Scientist: The target is an ATP-binding protein from Actinomycetota: MEVKIGVTDSPRELVFASAQTPAEVEKLVADALSGEPAVLSLTDEKGRRYLVQSARIAYVEIGAADSRRVGFGVVGSEATR

The starting binder is: SLIGEFRVPSKRKASRTIIENSVGPHTRREVLDRLDRFLRRNGVERRVRRRARRALRRRLLRYSPSARPRYNFRLIATPNSLVIRIFLDPSDQ

This is the structural model for those sequences.
């Protein structure tokens, strides 16, 4: 499962594959963004640790592997789609 | 605090969560611009964006012009729905 983290003052995203479930990653991110831990710590499938100061997290995307190139704008008003 | 939740149908095969957090305080205008950019970047249709922006602006008008609120925007896509949650907190004063 892919995780992308945008960090302030960095032009590049942190991108890695997590062995944790999406719900587990969402909780860790939500806790970090609430300010409880000062540092978000996530581990990839190979055991590498990624440490990001919570205050520098600009955005987090969880589960992006299924994104389409033509855009995300699937419209719910389309009854047959 | 949560100021708005917007739910629309979605036809995605996999769940996806995108969270954008303010990294510092912002002017009221900057918060509105950031919401619009966040929603557009993630493909949210114009009608939903207008509803979300209108609700956010209404809440921001209750703040002092000198206020610098912090925001958190969440987009939660599931196989059946797309949910947008908007959180605002006043500046630390």
């Amino acid at each position: 499962m892919e995780v992308k983290i945008g960090v302030t003052d960095s032009p590049r995203e942190l991108v890695f594959a997590s062995a944790q479930t999406p719900a587990e990653v969402e909780k860790l991110v939500a806790d970090a963004l609430s300010g409880e831990p000062a540092v978000l710590s996530l581990t990839d499938e190979k055991g590498r640790r990624y440490l990001v100061q919570s205050a520098r997290i600009a955005y987090v995307e969880i589960g992006a592997a299924d994104s389409r190139r033509v855009g995300f704008g699937v419209v719910g008003s389309e009854a047959t789609r | 605090s949560l100021i708005g939740e917007f739910r629309v149908p979605s036809k995605r095969k996999a769940s996806r969560t995108i969270i954008e957090n303010s990294v510092g305080p912002h002017t009221r205008r900057e918060v509105l611009d950031r919401l619009d950019r966040f929603l557009r970047r993630n493909g949210v249709e114009r009608r939903v964006r207008r509803r979300a922006r209108r609700a956010l602006r209404r809440r921001l008008l209750r703040y002092s012009p000198s206020a610098r609120p912090r925001y958190n925007f969440r987009l939660i896509a599931t196989p059946n729905s797309l949910v947008i949650r908007i959180f605002l907190d006043p500046s630390d004063q």

Colleague: All structures and binding effects discussed here are computed rather than measured.

Scientist: The first candidate is N42D/L75Y, in the binder's first helix and third strand, where neither original residue keeps hold of the target. Does it bind less or more avidly than our reference, the starting design?

Colleague: Less avidly, by prediction. The candidate cannot be placed reliably on the target, so no contacts explain the loss, and either swap could be responsible.

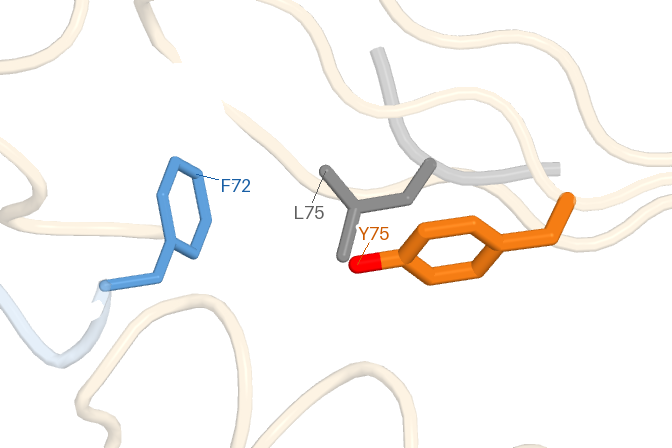
Binder swap L75Y is overlaid on the earlier pose near target F72, with the old side chain gray, the new one orange and target residues blue. The close-ups each come from a single predicted structure, whose polar contacts are dashed; a bond that most other predictions lack is treated as absent in the text.

Scientist: In the binder's second strand, I19 forms a backbone hydrogen bond with target V60, and E20 rests against target Y59. Does I19V/E20W reduce affinity?

Colleague: Yes, it reduces predicted affinity, and no dependable pose emerges. Valine is shorter than isoleucine and tryptophan much bulkier than glutamate, so either might disturb the pairing of binder and target strands.

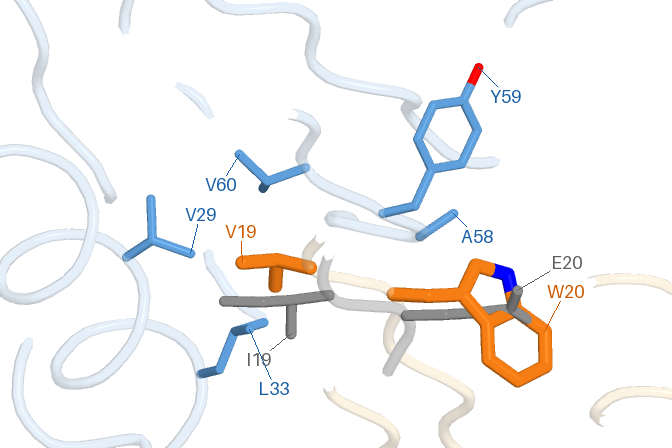
Binder swaps I19V/E20W are overlaid on the earlier pose beside target V29, L33, A58, Y59 and V60.

Scientist: Binder G43 lies in a loop, with no lasting target contact. What happens to binding with G43N?

Colleague: It likely goes down, and the modelled placement becomes uncertain. Glycine allows backbone shapes that other residues adopt less easily, so the cost may lie in the binder's own fold.

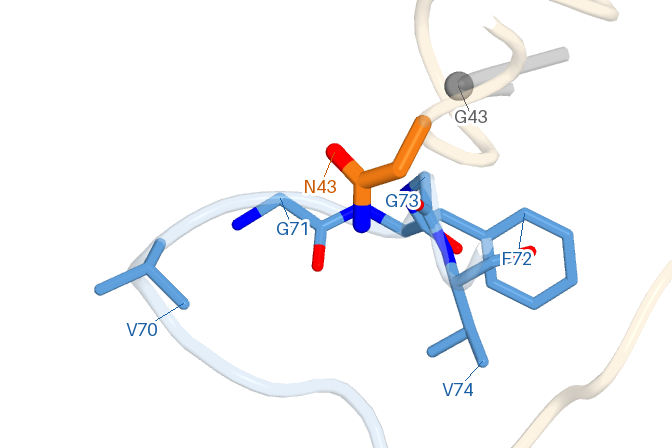
Binder swap G43N is overlaid on the earlier pose near target residues V70 through V74.

Scientist: R74, in the binder's third strand, also lacks a regular partner on the target. Describe the change in predicted affinity from R74M.

Colleague: Predicted affinity rises, and this becomes the reference. M74 nestles against A30 and L33 of the target helix, while binder F87 gains contact with target S34. Flexible, uncharged methionine probably suits that nonpolar patch better than arginine does.

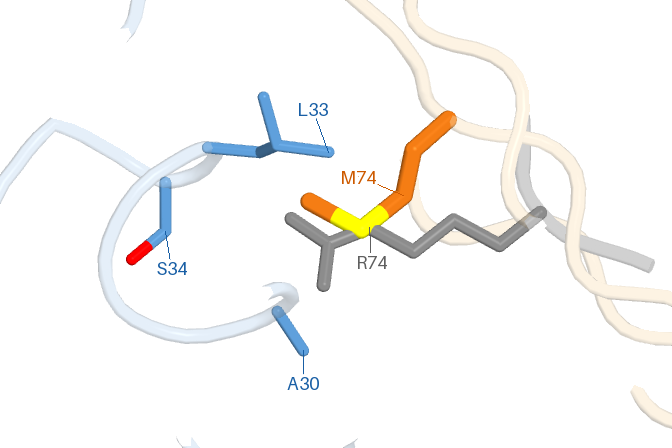
Binder swap R74M appears beside target A30, L33 and S34, with the old binder overlaid on the new pose.

Scientist: Binder loop residue S15 has no stable target contact, and R85, in the fourth strand, only grazes target A30. Is S15Q/R85E a weaker or stronger partner?

Colleague: Weaker, the predictions suggest, with no trustworthy pose to inspect. Reversing the charge at position 85 might be unfavorable, but its effect cannot be separated from lengthening residue 15.

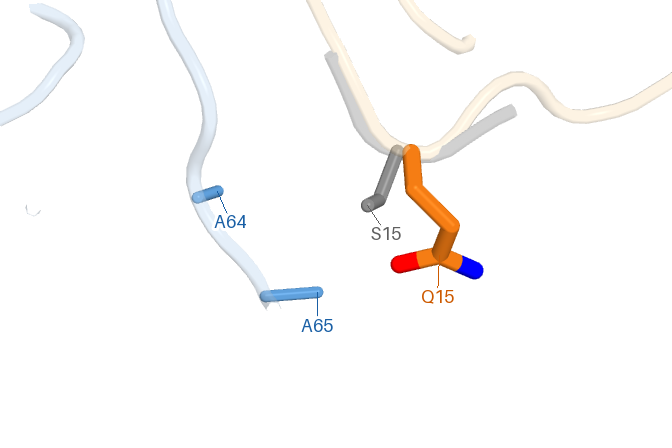
Binder swap S15Q is shown with target A64 and A65.

Scientist: Next is N21I/M74K/R85W. Binder N21, in the second strand, touches target L33 and hydrogen-bonds to the backbone of target I57 and A58. Binder M74 lies against target A30 and L33, and binder R85 skims that same alanine. Is this an improvement over the reference?

Colleague: No, it is predicted to be a large step backward, without a convincing pose. Isoleucine lacks asparagine's hydrogen-bonding side chain, lysine returns a charge to the nonpolar patch, and tryptophan adds bulk. Any of these could contribute.

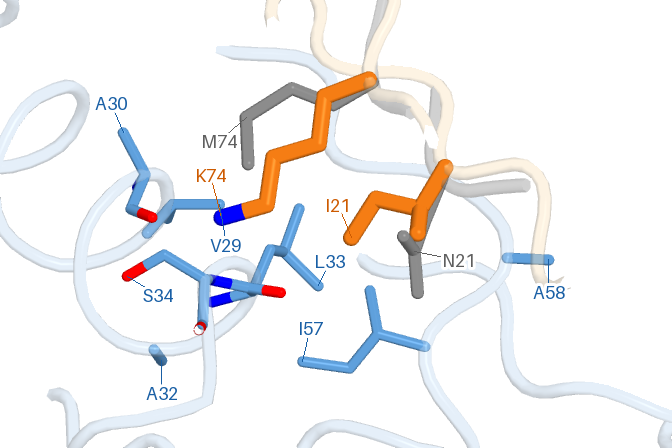
Binder swaps N21I/M74K are overlaid on the earlier pose near target A30, L33, I57 and A58.

Scientist: In a binder loop, T78 brushes target E26, while P79 has no persistent contact. Does T78S/P79S bind less or more avidly than the reference?

Colleague: About equally avidly, as computed, so neither swap is kept. Neither serine engages the target steadily, and binder I18 loses its contact with target E61. In this pose, the loop seems to tolerate small polar residues without profiting from them.

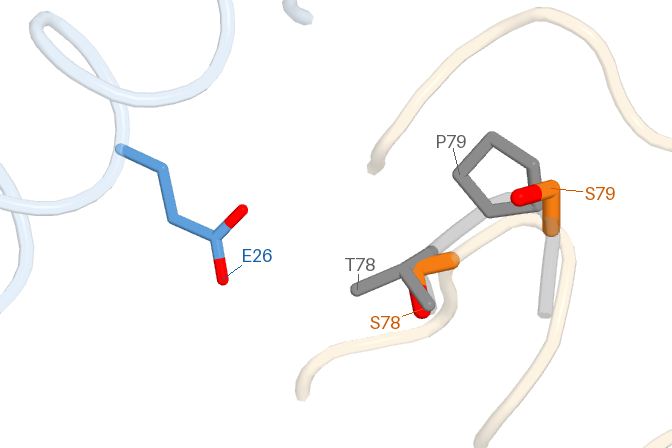
Binder swaps T78S/P79S are shown with target E26.

Scientist: Binder loop residue R16 lies against target E61 and G63, forming a salt bridge with the glutamate. Its strand neighbor T17 pairs backbones with target I62. Does R16D/T17F reduce affinity?

Colleague: Yes, predicted affinity drops sharply, and the binder finds no reliable placement. Aspartate would replace attraction to target E61 with repulsion, and phenylalanine might crowd the paired strands. Their shares of the loss are unknown.

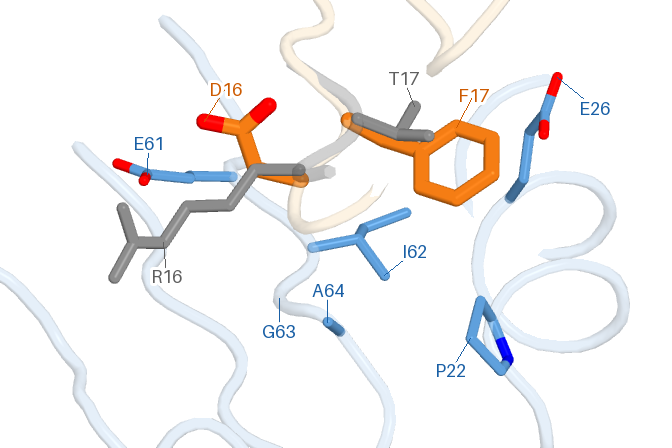
Binder swaps R16D/T17F are overlaid on the earlier pose near target P22, E26, E61, I62 and G63.

Scientist: Binder I76, in the third strand, and loop residue T78 both just reach target E26. What happens to binding with I76S/T78S?

Colleague: It is expected to go up, and both swaps enter the reference. S76 hydrogen-bonds to target E26, while binder S78 has no steady partner. The pose shifts, bringing binder V23 onto target T8 and A58, and parting binder M74 and F87 from target L33 and S34, respectively. A hydroxyl plausibly suits the glutamate better than isoleucine's hydrocarbon, though I76S is not tested alone.

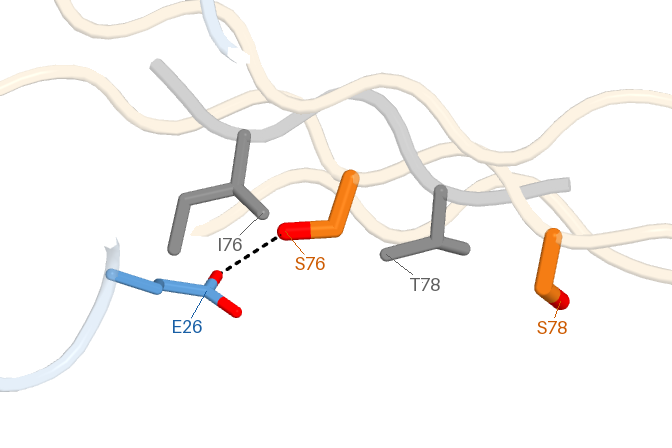
Binder swaps I76S/T78S appear beside target E26, with the old binder overlaid on the new pose.

Scientist: Binder I18, in the second strand, leans on target E61, while binder R41 and N42, in the first helix, make no sustained contact. Describe the change in predicted affinity from I18Y/R41W/N42R.

Colleague: Predicted affinity falls. Y18 meets target Y59 instead, and the binder shifts: its M74 regains target L33, but its V23 leaves target T8 and A58. That exchange may be unfavorable, although the helix swaps could also matter.

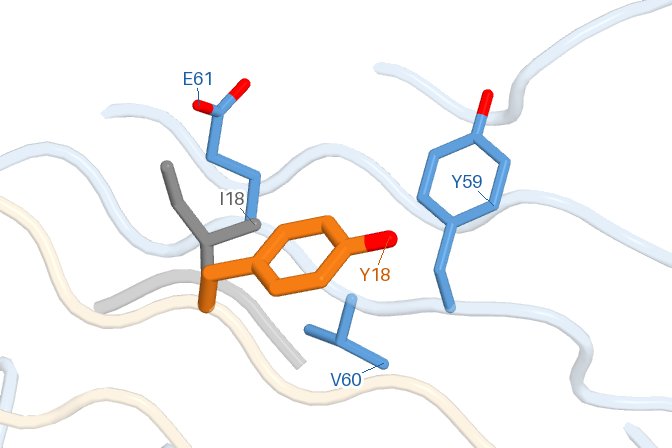
Binder swap I18Y is shown with target Y59, V60 and E61.

Scientist: Binder S15 now lightly brushes target I62, G63 and A64, while L39 and R40 in the binder's first helix lack regular contacts. Is S15P/L39A/R40E a weaker or stronger partner?

Colleague: Weaker, it appears from the modelling. P15 settles against target A64, and in a shifted pose binder R16, I19 and M74 pick up target G63, E26 and L33, respectively. Yet binder V23 again loses target T8 and A58. That loss, or a less stable helix, may outweigh the gains.

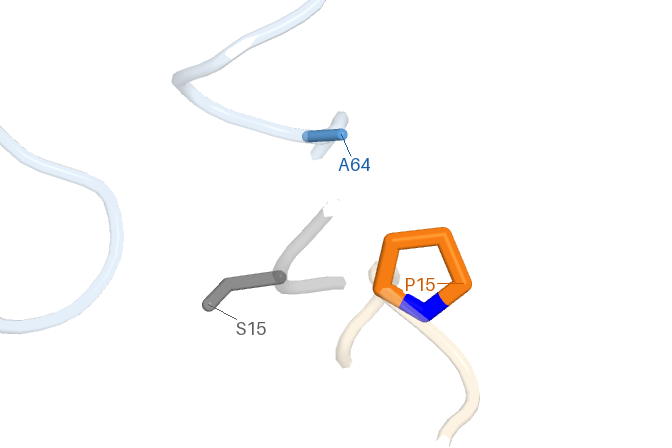
Binder swap S15P is shown with target A64.

Scientist: Binder loop residues G24 and A77 have no consistent contact with the target. Is G24R/A77S an improvement over the reference?

Colleague: Yes, a predicted improvement, and both are carried forward. Neither new residue holds the target, but the pose moves. Binder I19 reaches target E26 and binder M74 meets target V29 and A30, while binder N21 releases target L33. The benefit seems indirect, perhaps through loop shape.

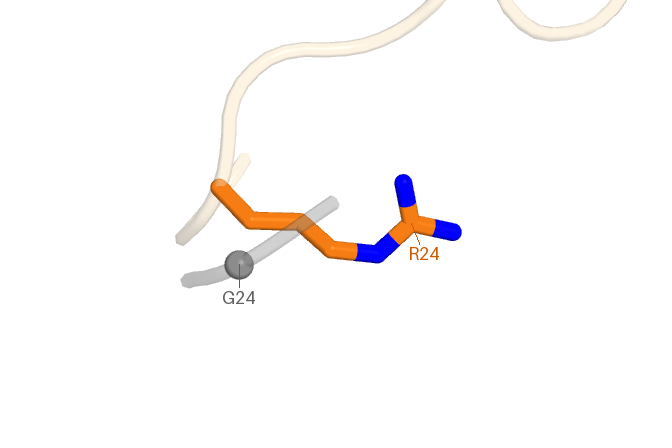
Binder swap G24R is shown, with no target residue near enough to draw.

Scientist: Now consider S15E/R16K/F87T. Binder S15 currently has no stable partner, and R16 forms a salt bridge with target E61 and touches target G63. Binder F87, in the fourth strand, covers target L33 and S34. Does the candidate bind less or more avidly?

Colleague: Less avidly, in the prediction. K16 keeps the salt bridge, but E15 only skims target G63 and A64, and binder T87 has no lasting contact. Binder I19, N21 and M74 also undo the contact changes just described. Losing the aromatic ring's packing is one plausible cost.

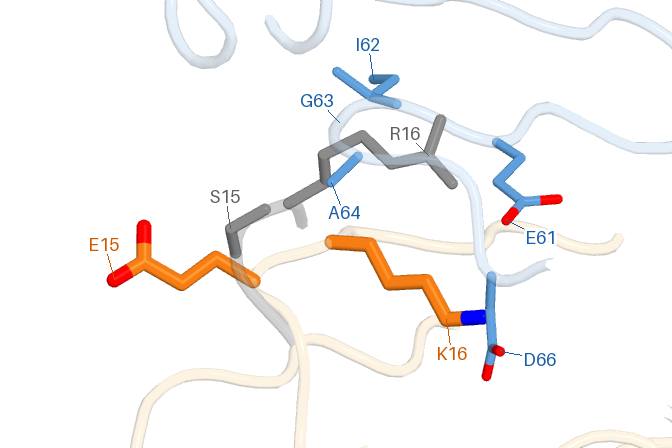
Binder swaps S15E/R16K appear near target E61, G63, A64 and D66, with the old binder overlaid on the new pose.

Scientist: Neither R47, in the binder's second helix, nor its loop residue P79 stays in touch with the target. Does R47D/P79T reduce affinity?

Colleague: No, it raises predicted affinity, giving a new reference. The replacements make no steady contacts either. Elsewhere, binder T17 now touches and hydrogen-bonds to target E26, and binder N21 recovers target L33. Binder I19 leaves target E26, and binder M74 leaves target V29 and A30. Removing proline might let the loop adjust, but the contacts don't show which swap helps.

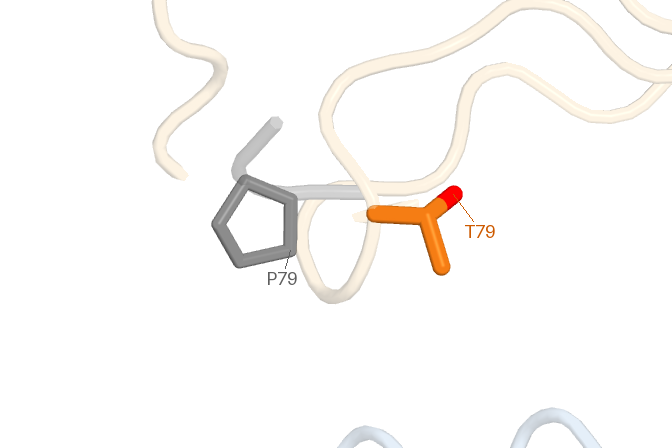
Binder swap P79T appears with the old binder overlaid on the new pose and no target residue near enough to draw.

Scientist: Binder S77 grazes target P22 and E26. Binder S78 now sits against target A23, hydrogen-bonds to its backbone, and bonds to target E26 through both backbone and side chain. What happens to binding with S77I/S78T?

Colleague: It likely goes far down, according to the modelling. I77 has no stable contact, and T78 scarcely reaches target E26. Binder S76 and M74 lose that glutamate too, though M74 regains target L33, and binder I19 stops packing against target V60. Threonine was tolerated at position 78 in an earlier pose, so perhaps the loop now fits too snugly for these branched side chains.

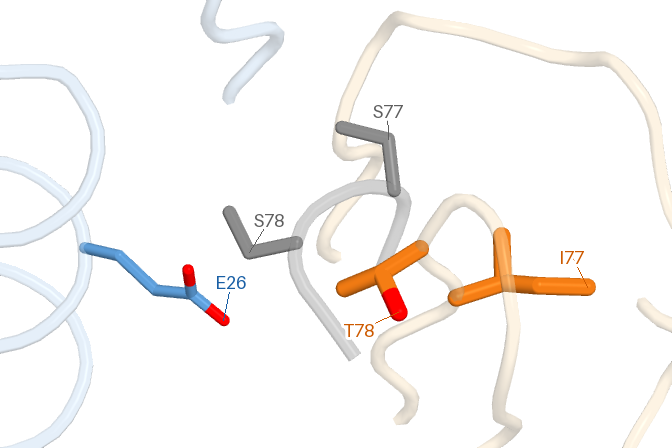
Binder swaps S77I/S78T appear beside target E26, with the old binder overlaid on the new pose.

Scientist: Binder loop residue A14 has no regular contact, and E20 now only brushes target A58 and Y59. Binder N72, in the third strand, rests on target L33. Describe the change in predicted affinity from A14L/E20L/N72D.

Colleague: Predicted affinity rises, and all three are kept. Contacts at the swapped positions stay the same, but binder R85 now lies against target A30 and hydrogen-bonds to its backbone and to target S34. The gain may come from that arginine, with no single swap clearly responsible.

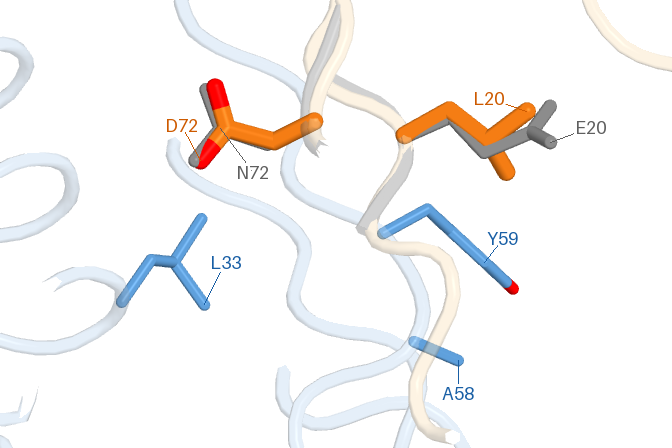
Binder swaps E20L/N72D appear near target L33, A58 and Y59, with the old binder overlaid on the new pose.

Scientist: Which design is best overall?

Colleague: That last candidate, predicted to bind far better than the start. It carries A14L/E20L/G24R/R47D/N72D/R74M/I76S/A77S/S78's swap T78S/P79T, and its interface is modelled with confidence: SLIGEFRVPSKRKLSRTIILNSVRPHTRREVLDRLDRFLRRNGVERDVRRRARRALRRRLLRYSPSARPRYDFMLSSSTNSLVIRIFLDPSDQ

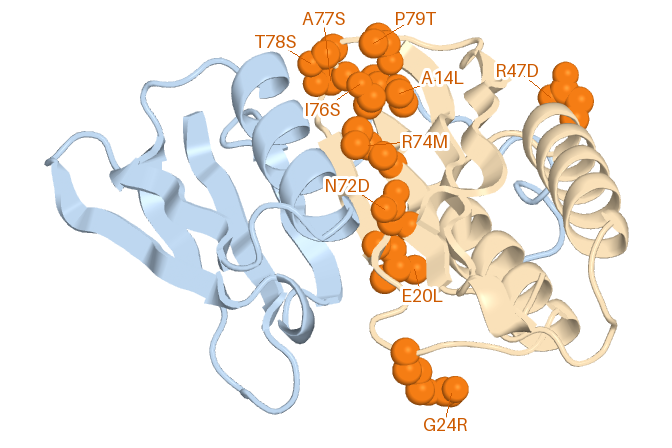
The final complex shows the target in pale blue and the binder in pale orange, with side chains that differ from the start as orange spheres.

Scientist: What does this target want from a binder?

Colleague: The predictions favor a paired strand, with binder T17, I19 and N21 bonding backbone to backbone with target I62, V60 and A58. They favor flanking it with a positive residue at binder position 16, for target E61, and a compact nonpolar one at binder position 23, for target T8 and A58.

Along the target helix, they favor small hydroxyl groups around E26, supplied by binder T17, S76 and S78. On the binder, methionine is preferred to arginine at position 74, and D72, R85 and aromatic F87 together cover target A30, L33 and S34.

They argue against replacing binder G43 with asparagine. More tentatively, because those swaps come in groups, they disfavor negative charge at binder positions 16 or 85, aromatic bulk at 17, 18 or 20, losing N21 or F87, and branched side chains at 77 and 78 once that loop fits against the helix.